# Design review: a nanobody against an Archangium DUF721 domain-containing protein

Target, the DUF721 domain-containing protein: MMLPTMARRDPQTLEQLLPRVLARLAEQSGKAQSLVPVWNATVGPHISKHTRPYTLEAGELVITVASAEWAHTLSRQEPSLREQLNARLGTGAVSALVFRLE

Starting nanobody: QVQLVESGGGSVQAGGSLRLSCAASGKISGILLLGWFRQAPGKEREGVAALYVADGRAYYADSVKGRFTVSLDNAKNTVYLQMNSLKPEDTALYYCAASELMSLARLSPSRYAYWGQGTQVTVSA

The predicted pose of the binder on its target:
Amino acid sequence: MMLPTMARRDPQTLEQLLPRVLARLAEQSGKAQSLVPVWNATVGPHISKHTRPYTLEAGELVITVASAEWAHTLSRQEPSLREQLNARLGTGAVSALVFRLE
Amino acid sequence: QVQLVESGGGSVQAGGSLRLSCAASGKISGILLLGWFRQAPGKEREGVAALYVADGRAYYADSVKGRFTVSLDNAKNTVYLQMNSLKPEDTALYYCAASELMSLARLSPSRYAYWGQGTQVTVSA
């Protein structure tokens, strides 16, 4: 755990630490499957039906999408989505979001 | 899996025009971006123009805006670069490239996995 020491007896600190551990595991494996819950919570149920985290390598998170229109739409939102993901995953966990067809 | 073949390069005097073509073949169904890049001797490869395949939206380097136009013929799987009002500074080896990735870095060579062999454009004063 390279995350901040858990706030000793605070359950919210544990909730804050789990996504950061999952981000570290994803970076170690290069696979982003562990990030599916954080992604779904970030984008909501409508977008999550058509998207899925695919890989995380060197801070680059690749999301597969069901259509080219999703790739275009989400790429325009990249700065906001990246900021929201990093609020959950830890500062600097994702340096770029990129989109590909599944 | 994707093959790209450029053509249309040549020599022209300043103020002239050329049209480059790039025929794409192979497993192209996953391609989201088609791009044109150029590299002059002693310089880094730079993005010139890119086209989003799904709707034809185009992106241009500032140095070519208003002079160059990228377009796609879906029936032929061929992307074109129309180059007008050419300047000696446009002299370079021009490459066609393709990407399965969509991002904000549409003119960055690092976003493109497939490359043609290039076609030379020479613009004399």

The site spans a helical face (target A68, A71, H72, S75, R76, E78, P79), strands (target E60, V62, A96, V98 to L101) and the terminal target E102. Initially, the binder's CDR1 rests L32 against target A68 and L101, while CDR2 meets target H72 through Y52 and R57. CDR3 follows the target's last strand, with salt bridges from E100 to target R100 and from R111 to target E60.

Numbering is sequential along each chain, not an antibody scheme, and residues are the binder's unless labelled as the target's. Structures and binding outcomes are all computed, not measured. Each design modifies the working design, the best so far.

## Design 1: G30M and L32F

Under G30M and L32F, the interface is predicted to become far weaker. Originally G30 grazes target L101 and L32 lies against target A68 and L101. The variant cannot be placed reliably, so its contacts are unknown.

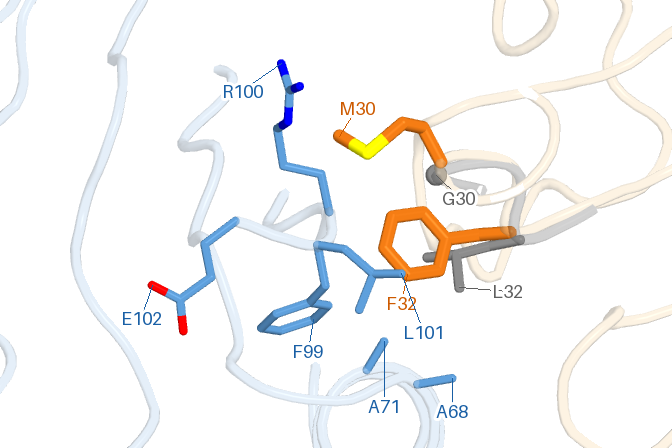
G30M and L32F are overlaid on the earlier pose, with old side chains gray, new ones orange, and target residues, including A68 and L101, blue. The close-ups each come from a single predicted structure, whose polar contacts are dashed; some don't hold up in repeat predictions, and the text doesn't count them.

## Design 2: L32F

Versus the starting design, the L32F variant is probably a far weaker binder. Again no reliable binding mode emerges. Phenylalanine alone is enough for the loss, perhaps because its rigid ring fits poorly where leucine meets target A68 and L101.

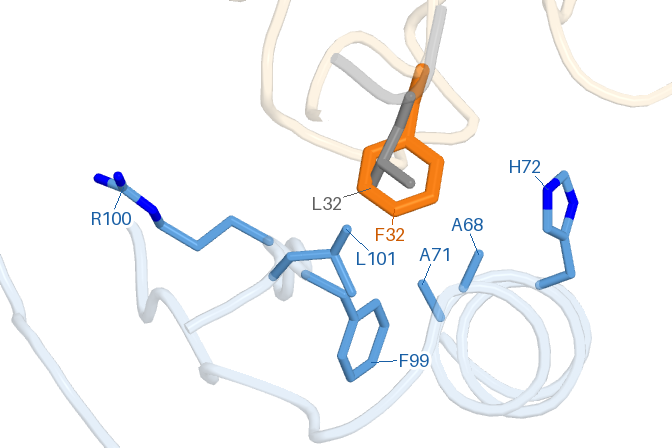
L32F is shown with target A68, A71 and L101.

## Design 3: G30R and Y52I

The complex bearing G30R and Y52I is likely tighter than the starting one. R30 hydrogen-bonds to the backbone of target L101 and E102, despite the nearby positive charge of target R100. I52 keeps tyrosine's packing against target H72 but gives up target A68, and R57 leaves target H72. The new backbone bonds may outweigh these losses, though neither substitution is isolated. Both enter the working design.

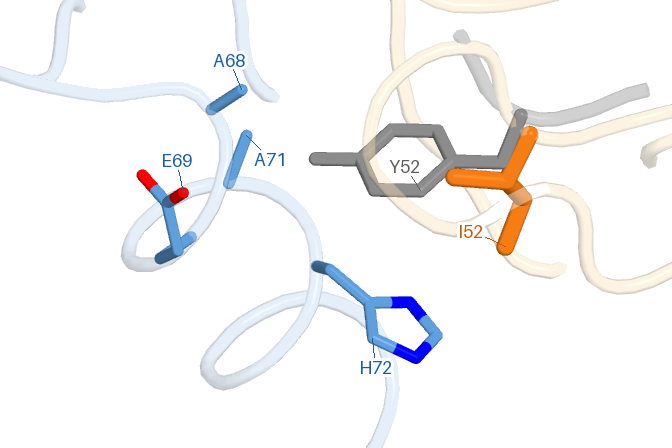
Y52I is shown with target A68 and H72.

## Design 4: L32I and Y59V

With L32I and Y59V, the modelled interface is neither stronger nor weaker. I32 retains target A68 and L101, suggesting that a similarly sized aliphatic group fits. V59 loses a glancing contact with target H72, which R57 re-engages. Neither substitution is kept.

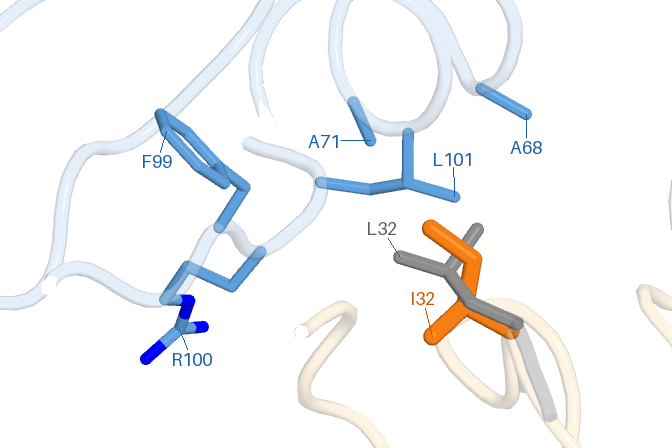
L32I is shown with target A68 and L101.

## Design 5: M102Q and S103Y

Versus the working design, the M102Q and S103Y variant is predicted to bind far more weakly. Q102 preserves packing against target A71 and H72 and the backbone hydrogen bond to target F99. Y103, like serine, meets target V98. These unchanged contacts do not explain the loss.

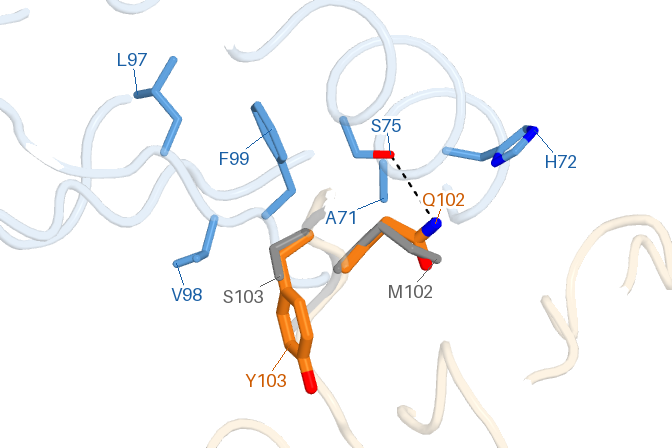
M102Q and S103Y are shown with target A71, H72, V98 and F99.

## Design 6: R30G and R106V

The complex bearing R30G and R106V is likely about as tight as with the working design. G30 forfeits the backbone bonds to target L101 and E102, and V106 loses light contact with target H72 and S75. L104 shifts from target P79 toward target R76. The R30 bonds thus seem dispensable here, unless other changes compensate. Both arginines stay.

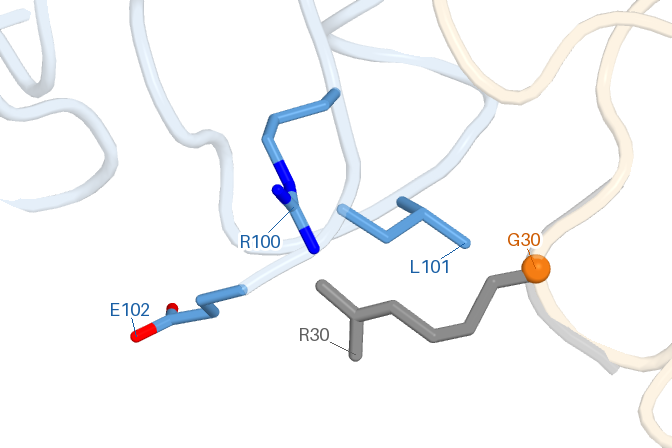
R30G is shown with target R100, L101 and E102.

## Design 7: L104Y

Under L104Y, the interface is expected to become stronger. Leucine lies against target S75, E78 and P79, whereas tyrosine covers target R76, E78 and P79. A broad ring with a polar tip plausibly suits this patch of proline and charged side chains. Hydrogen bonds also appear from Y59 to target H72 and from R106 to target S75. Y104 is carried forward.

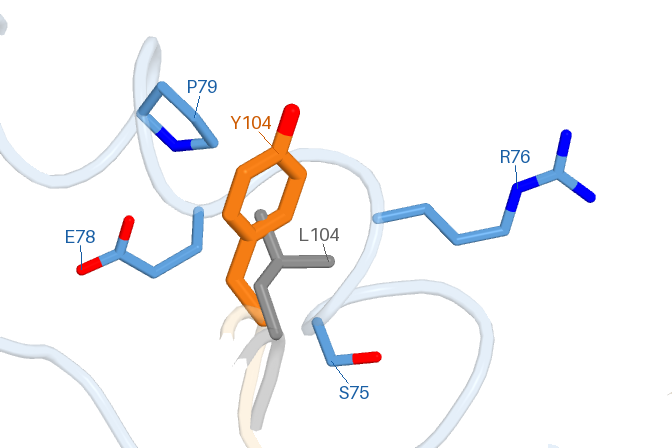
L104Y is shown with target S75, R76, E78 and P79.

## Design 8: D55N

The D55N variant is probably as good a binder as the working design. Asparagine turns a faint contact with target H72 into a hydrogen bond, but R57 stops packing there, possibly cancelling the benefit. D55 stays.

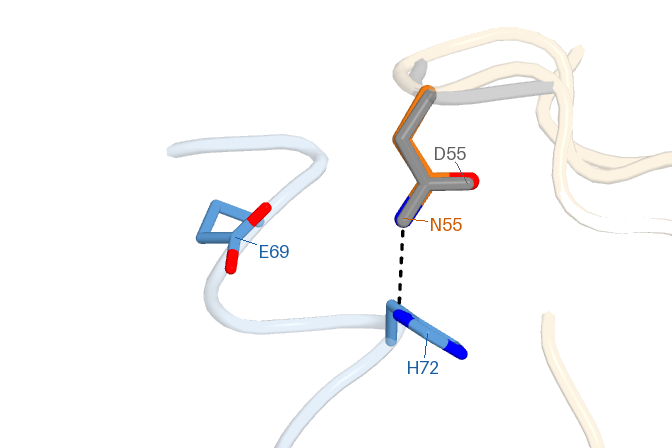
D55N is shown with target E69 and H72.

## Design 9: L32F and Y59L

The complex bearing L32F and Y59L is likely looser than with the working design. F32 adds target A71 and R100 to leucine's contacts, while L59 cannot make tyrosine's hydrogen bond to target H72. Y104 also loses target R76, and R106 its bond to target S75, so accommodating the ring may cost contacts elsewhere.

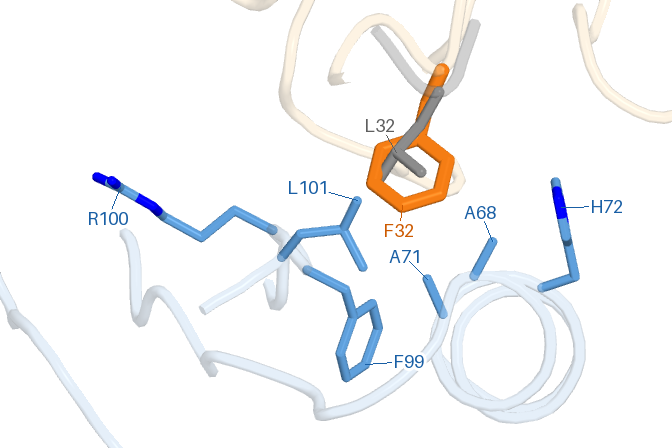
L32F is shown with target A68, A71, R100 and L101.

## Design 10: R30N and Y104S

Under R30N and Y104S, the predicted interface becomes far weaker. N30 only brushes target L101, without arginine's backbone bonds. S104 skims target S75 and E78 instead of covering target R76, E78 and P79. Both side chains may be too short, but their effects cannot be separated.

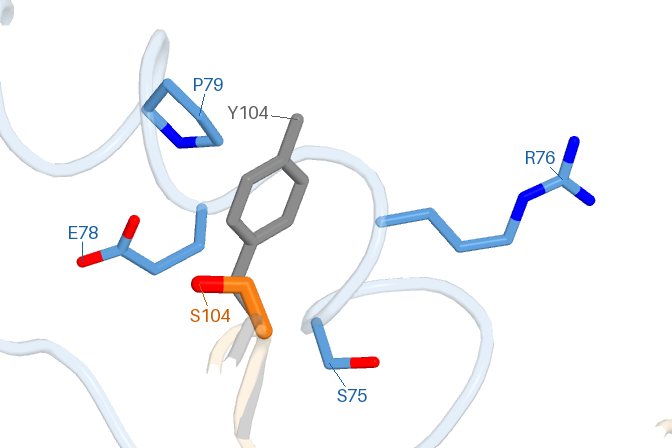
Y104S is shown with target S75, R76, E78 and P79.

## Design 11: L101W

Versus the working design, the L101W variant is probably the weaker binder. The binder's L101 sits against target V98, whereas tryptophan lies against target R100. Trading a compact hydrophobic pairing for a bulky ring beside a charged residue appears unfavorable.

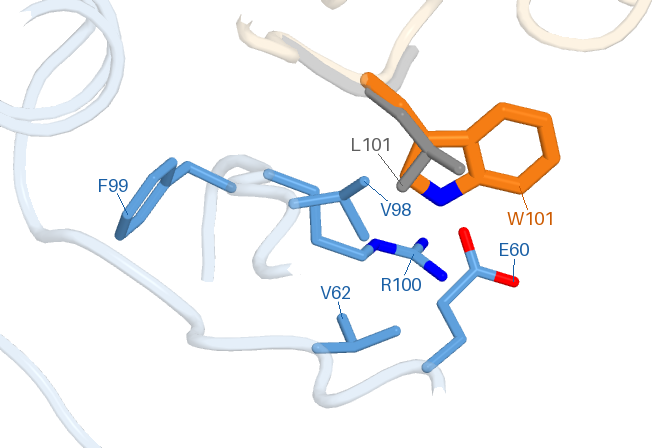
The binder's L101W is shown with target V98 and R100.

## Design 12: L32F and D55E

The complex bearing L32F and D55E is predicted to be far looser. E55 reaches target H72 and forms a salt bridge with target R76, while F32 spreads onto target A71, H72 and R100. However, I52, R57 and Y59 all lose their hold on target H72. Design 2 makes phenylalanine the likelier cause, without clearing E55.

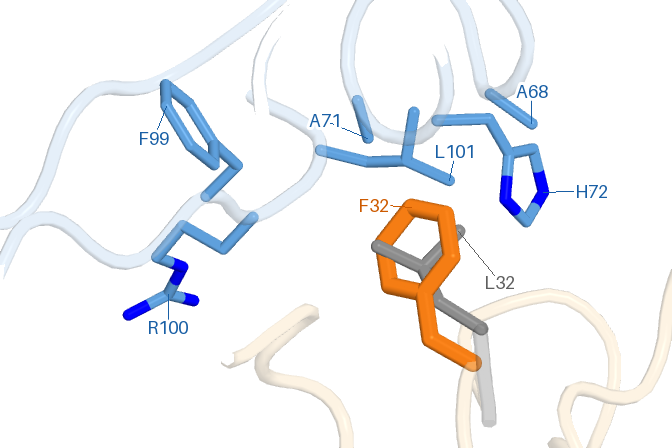
L32F is shown with target A68, A71, H72 and L101.

## Design 13: R106E

Under R106E, the interface is expected to weaken. Glutamate replaces a hydrogen bond to target S75 with a salt bridge to target R76, which also gains a backbone hydrogen bond involving S103. The exchange looks favorable, so the contacts leave the result unexplained.

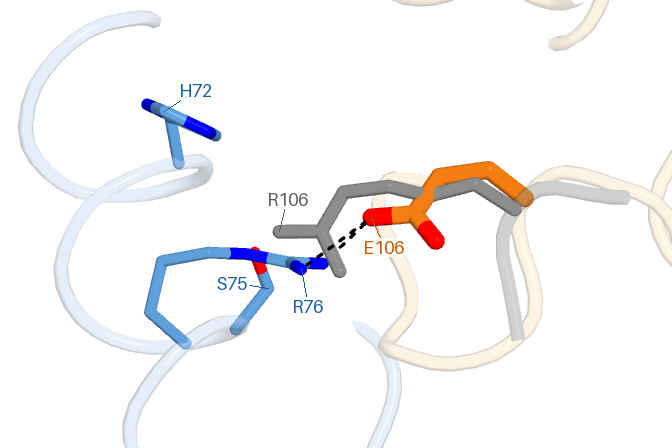
R106E is shown with target S75 and R76.

## Design 14: I52E and S103P

Versus the working design, the I52E and S103P variant is probably the stronger binder. E52 still lies against target H72, and both E52 and D55 form salt bridges with target R76. R57 moves from target H72 to target R76, and Y59 loses its bond to target H72. P103 has less contact with target V98 than serine does. Charge pairing, a stiffer CDR3 or both could account for the gain. Both substitutions are kept.

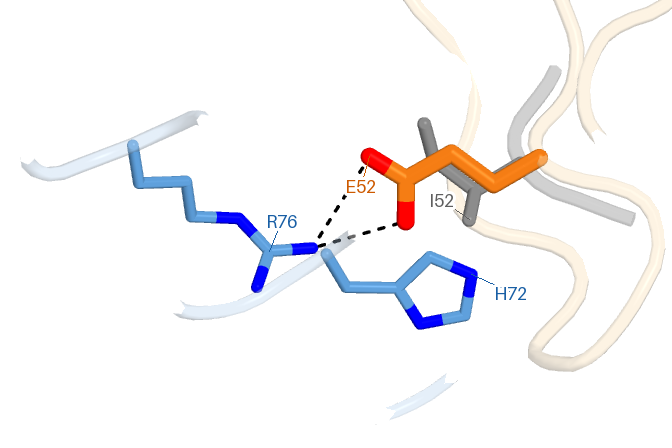
I52E is shown with target H72 and R76.

## Design 15: L32V and Y104N

The complex bearing L32V and Y104N is likely no tighter or looser than with the working design. V32 retains only target L101. N104 keeps target E78 and P79 and hydrogen-bonds to the backbone of target S75, perhaps making up for the missing ring. The working design is unchanged.

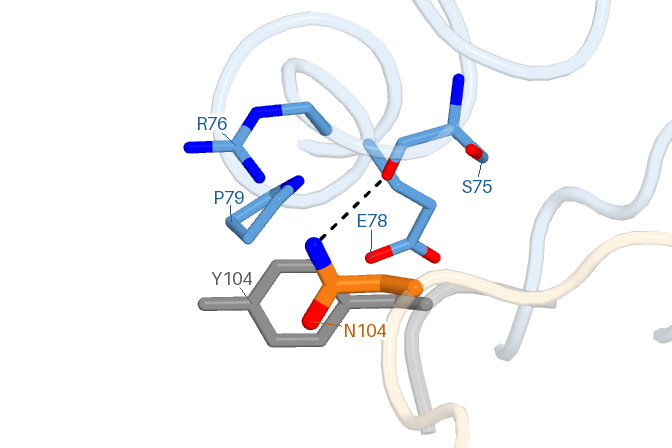
Y104N is shown with target S75, E78 and P79.

## Design 16: R30L and R106V

Under R30L and R106V, the computed interface becomes far weaker. No dependable pose results, and neither side chain could replace the arginines' hydrogen bonds to target L101, E102 and S75. R106V is tolerated alongside G30 in design 6, which casts suspicion on L30, although the surrounding sequence has since changed.

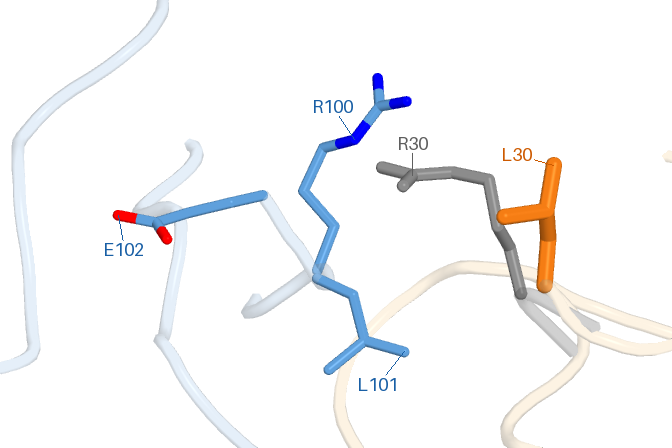
R30L is overlaid on the earlier pose beside target R100, L101 and E102.

## Design 17: Y104R

The Y104R variant is probably a weaker binder than the working design. Arginine keeps target E78 and P79 but exchanges packing against target R76 for a hydrogen bond to its backbone. Extra positive charge near target R76, already close to the binder's R57 and R106, may be the cost.

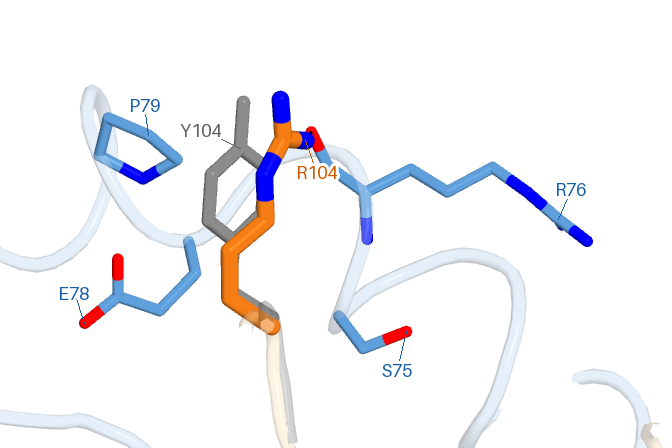
Y104R is shown with target R76, E78 and P79.

## Design 18: R111L

The complex bearing R111L is predicted to be about as tight as before. Leucine loses the salt bridge to target E60. E52 also loses its bridge to target R76, while E52 and R57 gain hydrogen bonds to target H72. Neither bridge seems essential, given this rearrangement. R111 stays.

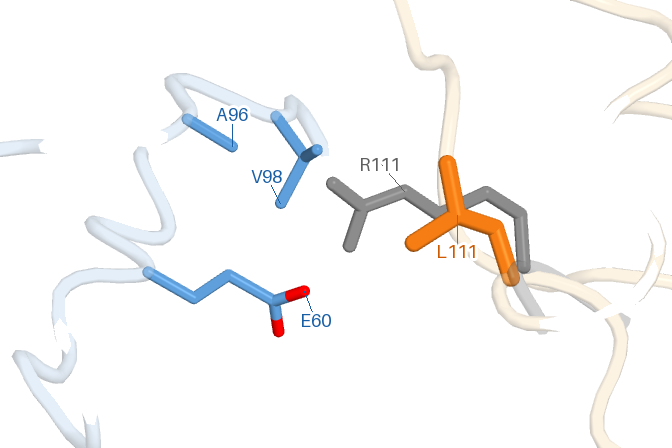
R111L is shown with target E60 and V98.

## Design 19: E52N and M102L

Under E52N and M102L, the interface is predicted to become far weaker. Neutral N52 loses the salt bridge to target R76 and scarcely reaches target H72. D55, R57 and Y104 lose interactions with target R76 too. L102 keeps target A71 and the backbone bond to target F99, adding target H72 and S75. Either the disrupted cluster or leucine's branched shape could be responsible.

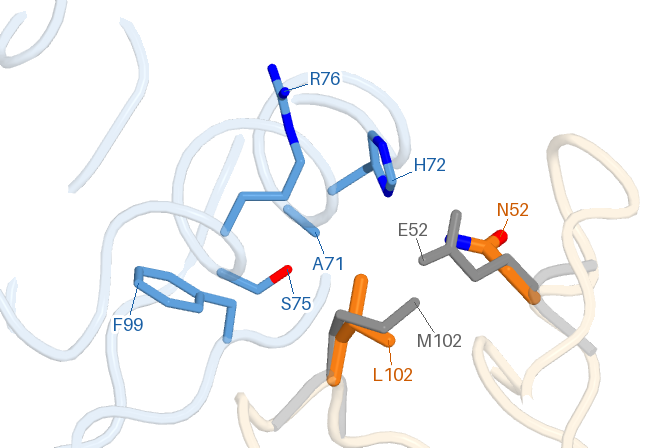
E52N and M102L are shown with target A71, H72, R76 and F99.

## The resulting nanobody

Design 14 is the best overall, with a confidently modelled interface and far better predicted binding than the start. It carries G30R, Y52E, S103P and L104Y.

Final sequence: QVQLVESGGGSVQAGGSLRLSCAASGKISRILLLGWFRQAPGKEREGVAALEVADGRAYYADSVKGRFTVSLDNAKNTVYLQMNSLKPEDTALYYCAASELMPYARLSPSRYAYWGQGTQVTVSA

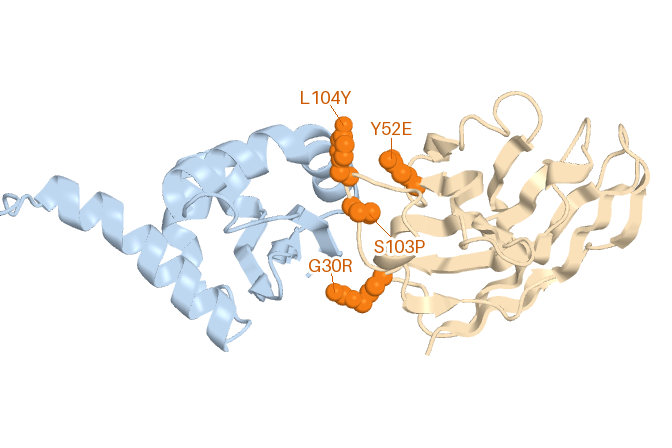
The whole complex shows the target in pale blue, the binder in pale orange, and side chains changed from the start as orange spheres.

## What this target wants

Along the target's strand, the predictions favor moderately sized nonpolar side chains: L32 against target A68 and L101, the binder's L101 against target V98, and M102 against target A71, with its backbone bonded to target F99. E100 pairs with target R100 alongside, though it is never varied.

On the helical face, they favor tyrosine at 104 across target R76, E78 and P79, with asparagine a possible alternative. They also favor acidic E52 beside D55 near target H72 and R76, a gain seen only together with P103. R30 and R111 supply polar contacts, but each can be lost in some setting without predicted cost.

The predictions argue against phenylalanine at 32, tryptophan at 101, arginine at 104 and glutamate at 106. Replacing M102, or introducing L30 or S104, also looks risky, although that evidence comes from paired substitutions. Extra contacts or a new salt bridge do not by themselves assure better predicted binding.